Student: The target is a DUF6265 domain-containing protein from Sphingomonadaceae.

Target sequence: MTKLIPALAYGLLLSLSLSGKARAGDLPEWLTGEWIQQRADRWAEEVWTLPRGGTMIGVGRNGRGESQLGWEVLRLVRAADGTLTLHAAPEGGEPTMFALVEQGVRDISFANPDHDYPQRIRYWREGRLLMAETSKMDGTETQSWTYAPAGD

Starting binder: PIMDDDDDAGASPEERAFRRFFDALAQIFFRLIDAAEDEDERRALQEILNEADRVSDEVLAAFKKARKQ

The two are predicted to dock like this:
């Protein structure tokens, strides 16, 4: 029993302290671009700038045909201590902050357990595609997007 | 990503299950369309998905009508 908990804590702590900036994330350059999901007249878009100055700036929007239904401003911010945070501001309002919880080569996840929904936000690549997913902390209430590069 | 918050309080479990089913199906189709090497195949897959999406709107409208009774 007790051996399991120390091993998990060791793995997590070692991961956090092994790089000179443990818990530090690298801004995900593979997220950069203009991304479109379309089916019939339903569309969803996301656009992300290249990393610069410790930031990536994004926008998202969705709609049907000629009508925009919603939009948001997004930011990935790498703080001076290396901490990486996703800021999401629906309609340009007060941002909600999601802390980095997991990062792989082309896979990144953020969380805020105190938020109502979403509590988790994940982006990853599958070939040319950009995948996105939102959920509760326990993985319930998942919503998913499959984006293709704009101009396809 | 911008979540769709059209499914309000009052959506039945069947309505929510249908939404989840169709969303999962759509995600599969997007991957199939991306993987298609033949432009005619890609177009055919897209047309099938678009028609299925229109039918799903009819199903969801029926659920909304039923729950007002």
């Amino acid at each position: 029993m007790t051996k399991l908990i120390p091993a998990l804590a060791y793995g997590l702590l070692l991961s956090l302290s092994l790089s000179g900036k443990a818990r530090a994330g690298d801004l995900p350059e593979w997220l950069t671009g203009e991304w479109i999901q379309q089916r019939a007249d339903r569309w969803a878009e996301e656009v992300w700038t290249l990393p610069r100055g410790g930031t990536m700036i994004g926008v998202g929007r969705n709609g049907r045909g000629e009508s925009q239904l919603g939009w948001e401003v997004l930011r990935l911010v790498r703080a001076a201590d290396g901490t990486l945070t996703l800021h999401a501001a629906p309609e340009g309002g007060e941002p909600t902050m999601f802390a980095l919880v997991e990062q792989g080569v082309r896979d990144i996840s953020f969380a805020n357990p105190d938020h109502d929904y979403p509590q988790r936000i994940r982006y990853w690549r599958e070939g040319r595609l950009l995948m996105a997913e939102t959920s509760k902390m326990d993985g319930t209430e998942t919503q998913s997007w499959t984006y293709a590069p704009a101009g396809d | 990503p911008i979540m769709d918050d059209d499914d309000d309080a009052g959506a039945s479990p069947e309505e929510r299950a249908f939404r989840r089913f169709f969303d999962a199906l759509a995600q599969i189709f997007f991957r199939l369309i991306d993987a298609a090497e033949d432009e005619d195949e890609r177009r055919a897959l897209q047309e099938i998905l678009n028609e299925a999406d229109r039918v799903s709107d009819e199903v969801l409208a029926a659920f909304k009508k039923a729950r007002k009774q």

The structures are modelled, so every binding effect is a prediction, not a measurement.

Round one makes the binder substitutions Asp4Glu, Phe22Tyr and Gln27Arg. Asp4 grazes target Gln143, Phe22 rests on target Arg39, and Gln27 contacts target Ser144, Trp145 and Thr146. Stronger or weaker candidate?

Tutor: Much weaker, the prediction says, with no reliable pose. Arginine may disrupt Gln27's hydrogen bonds to that strand, but any of the three could be responsible.

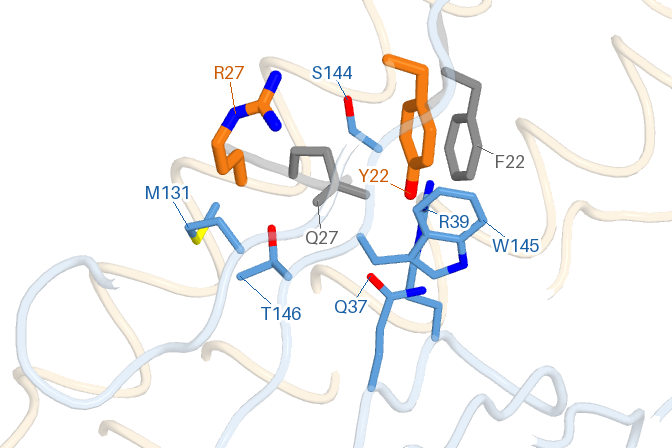
Gln27Arg and Phe22Tyr near target Arg39 and Trp145, with old side chains gray, new ones orange and target residues blue. The close-ups each come from a single predicted structure, whose polar contacts are dashed; the text goes by what most predictions agree on, which may be fewer bonds.

Student: Phe30, in the binder's first helix, lies against target Gln37, Gln38, Arg39 and Thr146. Will Phe30Ala bind worse?

Tutor: Yes, far worse in the model. Alanine keeps only Thr146, and binder Phe22 and Leu49 also lose target Arg39. This position probably needs enough reach to engage that arginine.

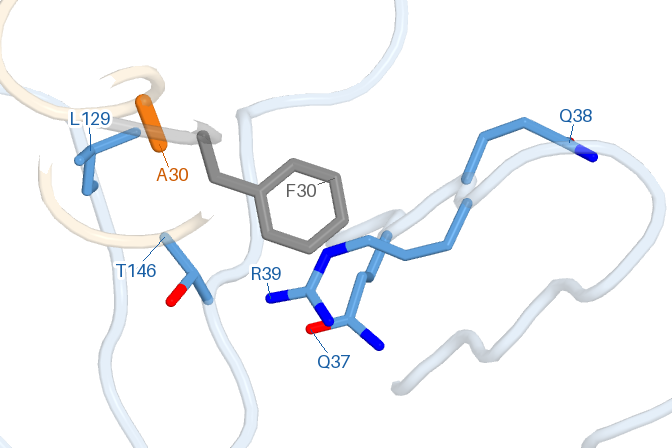
Phe30Ala with target Gln37, Arg39 and Thr146.

Student: Verdict on Met3Leu, Asp34Asn and Leu49Met? On the target, Met3 touches Tyr117, Pro118, Gln143 and Trp145, Asp34 pairs with Arg128, and Leu49 meets Arg39.

Tutor: Predicted to be very detrimental. No dependable pose emerges to show which substitution matters.

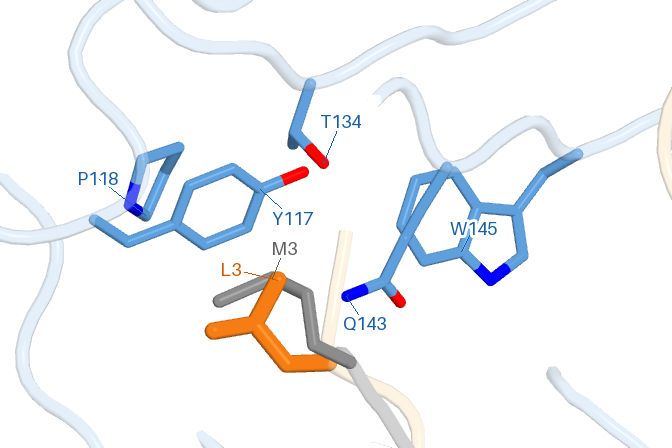
Met3Leu with target Tyr117, Pro118 and Trp145.

Student: Are Met3Glu, Asp4His and Gln46Leu bad news? The first two alter the opening loop's contacts, while Gln46 brushes target Gln38 and Arg39.

Tutor: Yes, predicted binding falls. Glu3 keeps only target Tyr117, His4 meets target Trp145, and Leu46 finds no steady partner. Charge at position 3 may suit that largely nonpolar patch poorly.

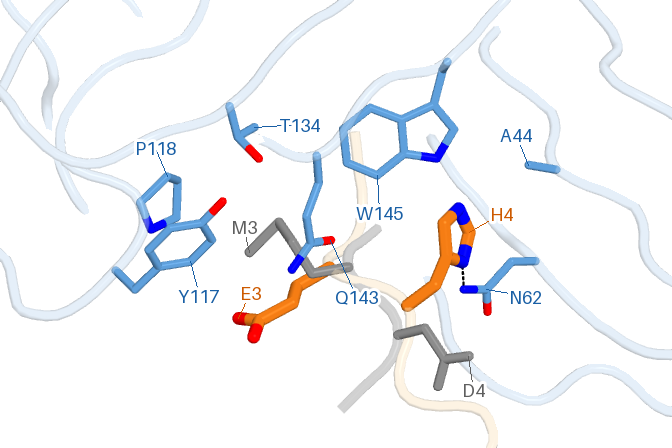
Met3Glu and Asp4His with target Tyr117 and Trp145.

Student: Should Ile2Val with Phe30Trp be avoided? Ile2 nestles against target Arg61, Asn62, Trp71 and Glu72, and Phe30 against the Arg39 strand.

Tutor: Yes, expected binding drops sharply, and the pose is uncertain. Tryptophan may be too bulky, though its effect isn't isolated.

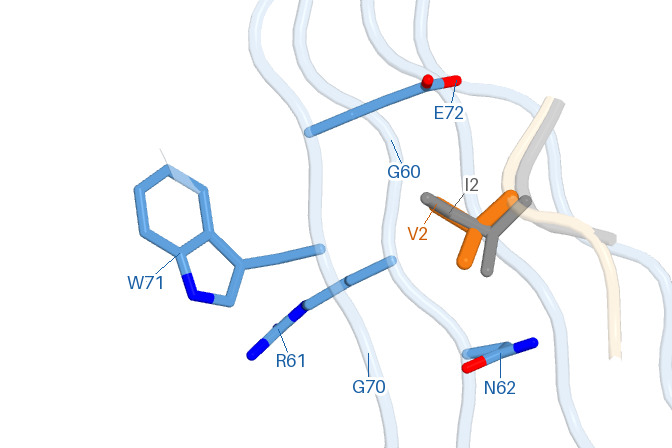
Ile2Val with target Asn62, Trp71 and Glu72.

Student: Now Gln27Ile and Asp53Ser. Gln27 hydrogen-bonds to target Ser144 and Thr146, and Asp53, in the second helix, forms salt bridges with target Arg39 and Arg42. Stronger or weaker?

Tutor: Far weaker, it seems, without a credible modelled pose. Isoleucine's side chain cannot hydrogen-bond and serine has no charge, so both polar anchors may suffer.

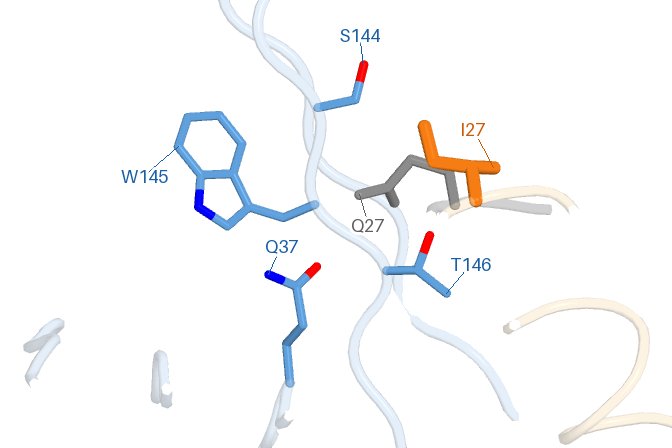
Gln27Ile, laid onto the earlier design's pose, with target Ser144, Trp145 and Thr146.

Student: Asp57 pairs with target Arg42 and Arg64. Will Asp57Ser bind worse?

Tutor: Yes, according to the prediction. Serine only skims Arg42. Binder Asp4 picks up a salt bridge to that arginine, apparently too little to replace the two lost.

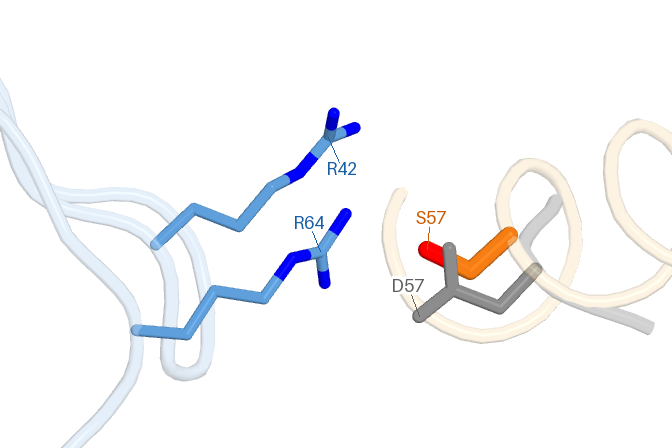
Asp57Ser with target Arg42 and Arg64.

Student: Verdict on Ile2Val, Phe30His and Asp57Glu, whose original residues contact the target around Trp71, Arg39 and Arg64, respectively?

Tutor: Strongly detrimental in the model. Position 57 keeps its charge, but with no trustworthy pose, the contacts can't explain the loss.

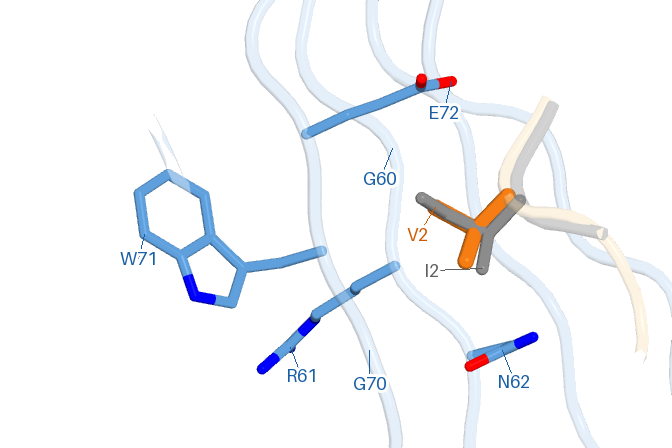
Ile2Val with target Arg61, Asn62 and Trp71.

Student: Are Ile2Val, Phe22Leu and Asp34Glu bad news? The old residues meet target Trp71, Arg39 and Arg128, respectively.

Tutor: Yes, binding is predicted to weaken. Val2 adds backbone hydrogen bonds to target Asn62 and Glu72, but Leu22 hardly reaches Arg39. Glu34 keeps its salt bridge while approaching target Asp152, so repulsion may contribute.

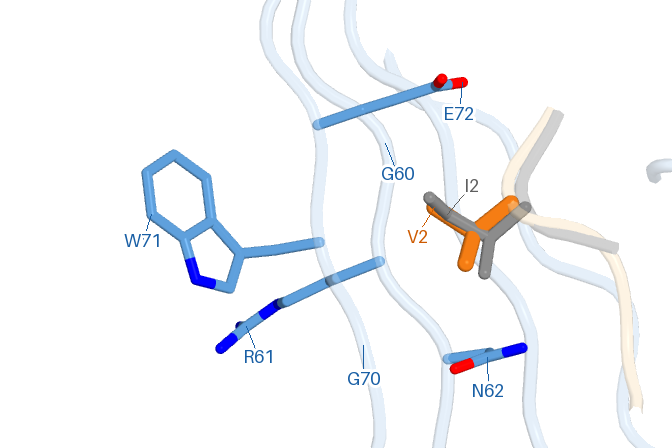
Ile2Val with target Asn62, Gly70 and Glu72.

Student: Should Phe30Leu with Asp53Arg be avoided? Both original residues engage target Arg39.

Tutor: Yes, predicted binding plunges and no clear pose forms. Putting a positive charge beside target Arg39 and Arg42 is a plausible cause, though leucine may share the blame.

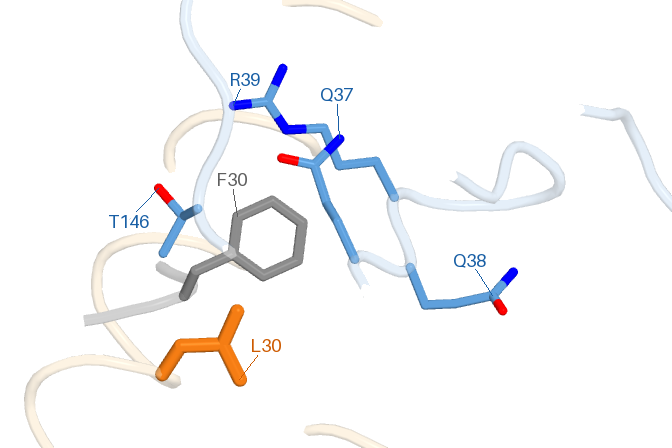
Phe30Leu with target Gln37, Gln38 and Arg39.

Student: Phe30Tyr changes the ring lying on target Gln37, Gln38, Arg39 and Thr146. Stronger or weaker?

Tutor: Stronger, the model suggests, and it replaces the starting binder as the best design so far. Tyrosine keeps all four contacts and adds a hydrogen bond to Arg39, the likely source of the gain.

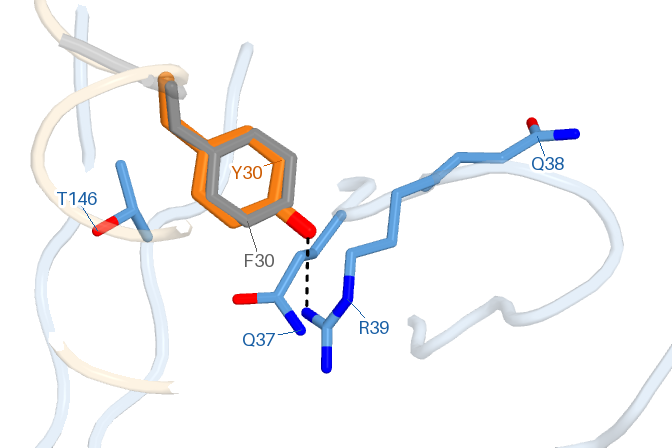
Phe30Tyr with target Gln37, Arg39 and Thr146.

Student: Will Asp5Pro with Tyr30Glu bind worse? Asp5 has no steady partner, while Tyr30 holds target Arg39.

Tutor: No, about equally in the prediction, so neither is kept. Pro5 also lacks a partner. Glu30 forms a salt bridge with Arg39 and a hydrogen bond to target Thr146, perhaps offsetting the lost ring packing.

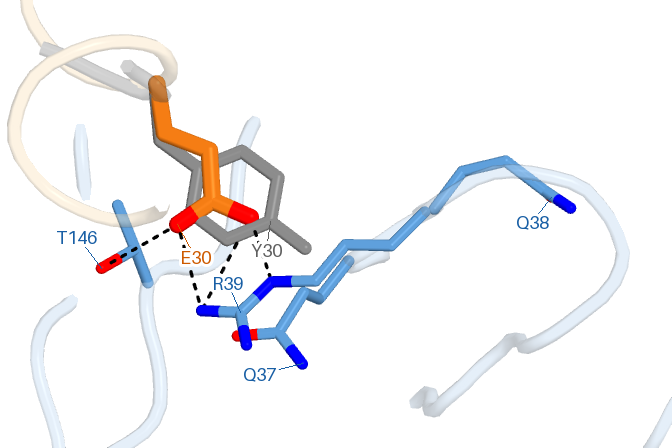
Tyr30Glu with target Arg39 and Thr146.

Student: Verdict on Asp53Ser alone, at the residue bridging target Arg39 and Arg42?

Tutor: Highly detrimental, as modelled. Serine still touches Arg39, but both salt bridges vanish, and binder Gln27 loosens its hold on the target. This design apparently needs that negative charge.

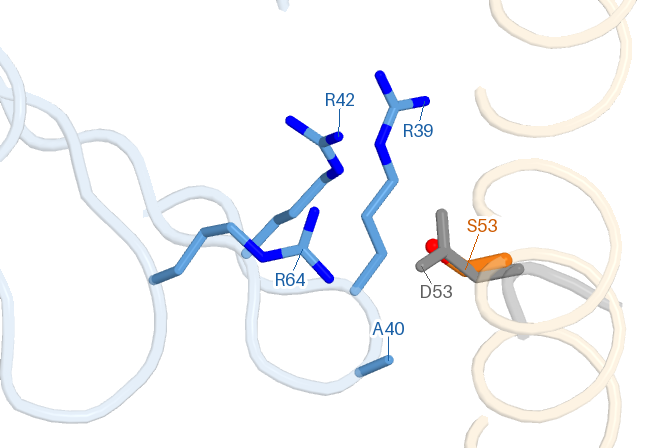
Asp53Ser with target Arg39, Ala40 and Arg42.

Student: Are Ala26Leu, Gln27Thr and Tyr30Glu bad news? Ala26 and Tyr30 touch target Arg39, and Gln27 bonds to target Thr146.

Tutor: Yes, very bad for predicted binding, with no settled pose. Glu30 was tolerated earlier, so I suspect crowding by leucine or threonine's short reach.

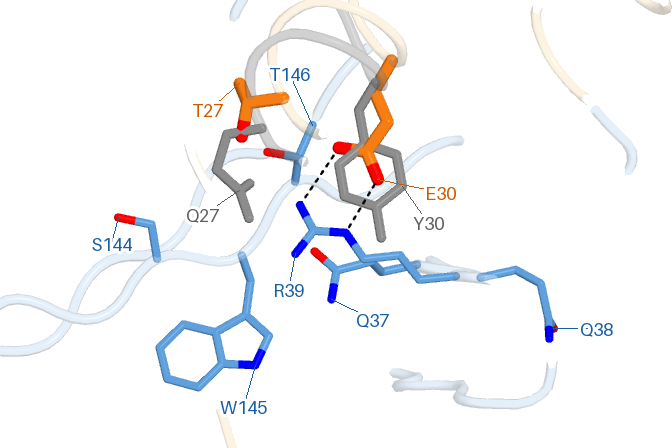
Tyr30Glu and Gln27Thr with target Arg39, Trp145 and Thr146.

Student: Should Asp34Thr with Asp57Asn be avoided? Asp34 pairs with target Arg128, and Asp57 with target Arg42 and Arg64.

Tutor: Yes, computed binding drops steeply and the pose is unreliable. Neutralizing position 57 may contribute, as it did with serine, but the substitutions can't be separated.

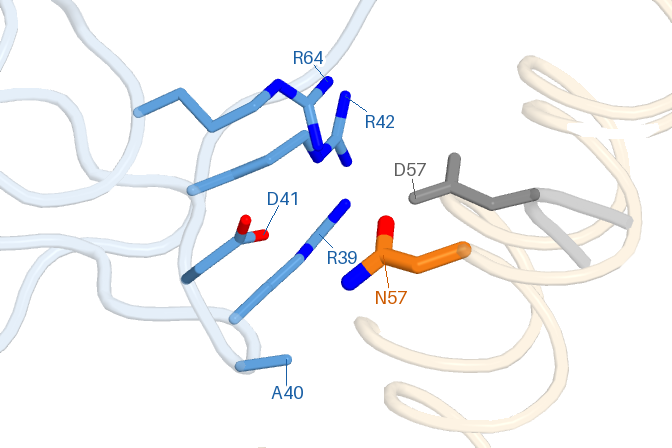
Asp57Asn with target Asp41, Arg42 and Arg64.

Student: Next come Ile2Val, Met3Pro and Asp34Ala. On the target, Ile2 touches Asn62, Trp71 and Glu72, Met3 touches Tyr117, Pro118 and Gln143, and Asp34 meets Arg128 and Leu129. Stronger or weaker?

Tutor: Predicted stronger, and all three join Tyr30 in the best design so far. Val2 adds target Gly60, Gly70 and a backbone hydrogen bond to Asn62. Pro3 keeps Tyr117 and Pro118, while binder Asp4's backbone bonds to Gln143. Ala34 retains Leu129 without the salt bridge. Proline may stiffen the loop usefully, though no single substitution can take credit.

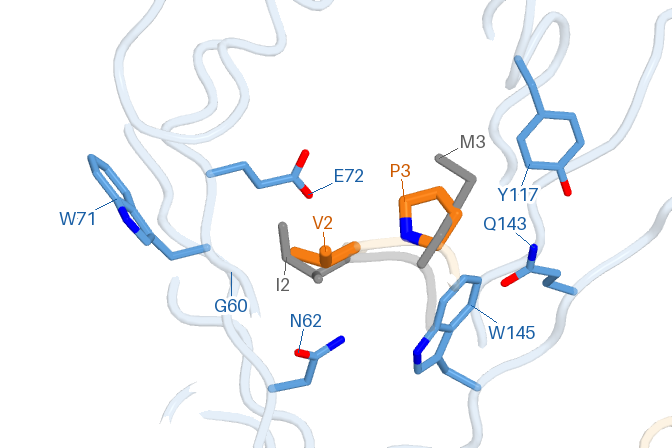
Ile2Val and Met3Pro with target Asn62, Trp71 and Tyr117.

Student: Will Pro1Ala with Gln27Leu bind worse? Pro1 sits against target Tyr123, Ala132 and Trp145, and Gln27 bonds to target Ser144 and Thr146.

Tutor: Yes, far worse by prediction, with no convincing pose. Losing either proline's nonpolar packing or glutamine's hydrogen bonds could explain it.

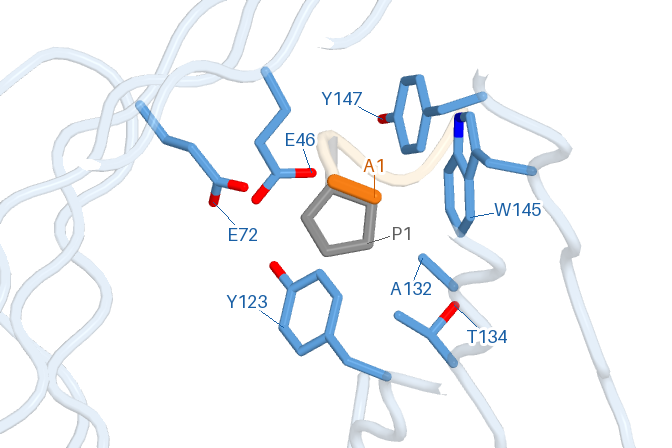
Pro1Ala with target Tyr123, Ala132 and Trp145.

Student: Verdict on Tyr30Glu with Asp53Ser? Tyr30 hydrogen-bonds to target Arg39, and Asp53 pairs with target Arg39 and Arg42.

Tutor: Predicted to be beneficial, so both are kept. Glu30 forms a salt bridge with Arg39 and bonds to target Thr146. Ser53 hydrogen-bonds to Arg39's backbone, and binder Gln46 to that of target Gln38. Glu30 probably takes over Asp53's job of pairing with Arg39, which would explain why serine hurt alongside Tyr30. The loop and position 34 have also changed since then, so they may contribute.

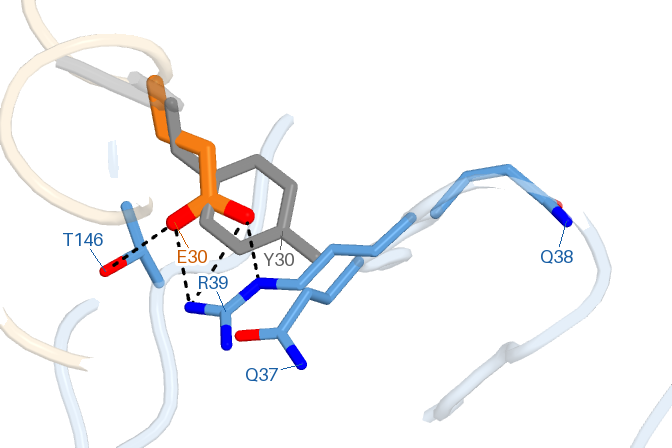
Tyr30Glu with target Gln38, Arg39 and Thr146.

Student: Which design is best overall?

Tutor: That one, carrying Ile2Val, Met3Pro, Phe30Glu, Asp34Ala and Asp53Ser. It is predicted to bind far better than the starting binder, with a confident interface.

Final sequence: PVPDDDDDAGASPEERAFRRFFDALAQIFERLIAAAEDEDERRALQEILNEASRVSDEVLAAFKKARKQ

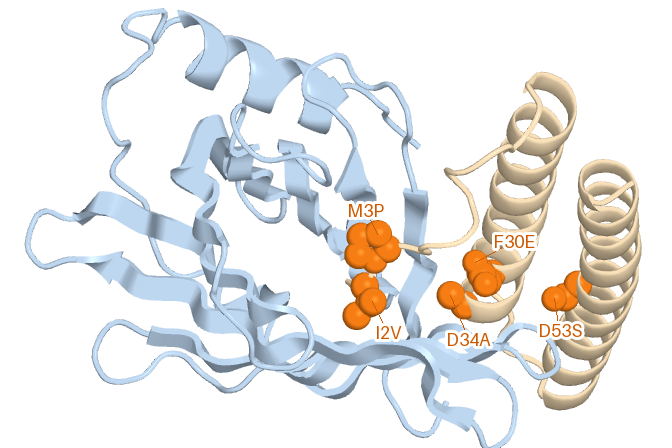
The final complex, with the target pale blue, the binder pale orange and side chains that differ from the start as orange spheres.

Student: What does this target want from a binder?

Tutor: The predictions favor a compact, nonpolar opening loop: Pro1 against target Tyr123 and Trp145, Val2 by target Asn62 and Trp71, and Pro3 on target Tyr117 and Pro118.

They also favor acids facing the target's arginines. Binder Asp23 and Glu30 pair with Arg39, and binder Asp57 with Arg42 and Arg64. Position 53 appears able to become a small hydrogen-bonding residue once position 30 supplies the charge, and alanine suffices at 34. Gln27, bonded to target Thr146, looks worth keeping, since every variant replacing it fared far worse, although always with other substitutions.

They argue against shrinking position 30 to alanine, neutralizing Asp57, or removing Asp53's charge without another acid placed to meet target Arg39.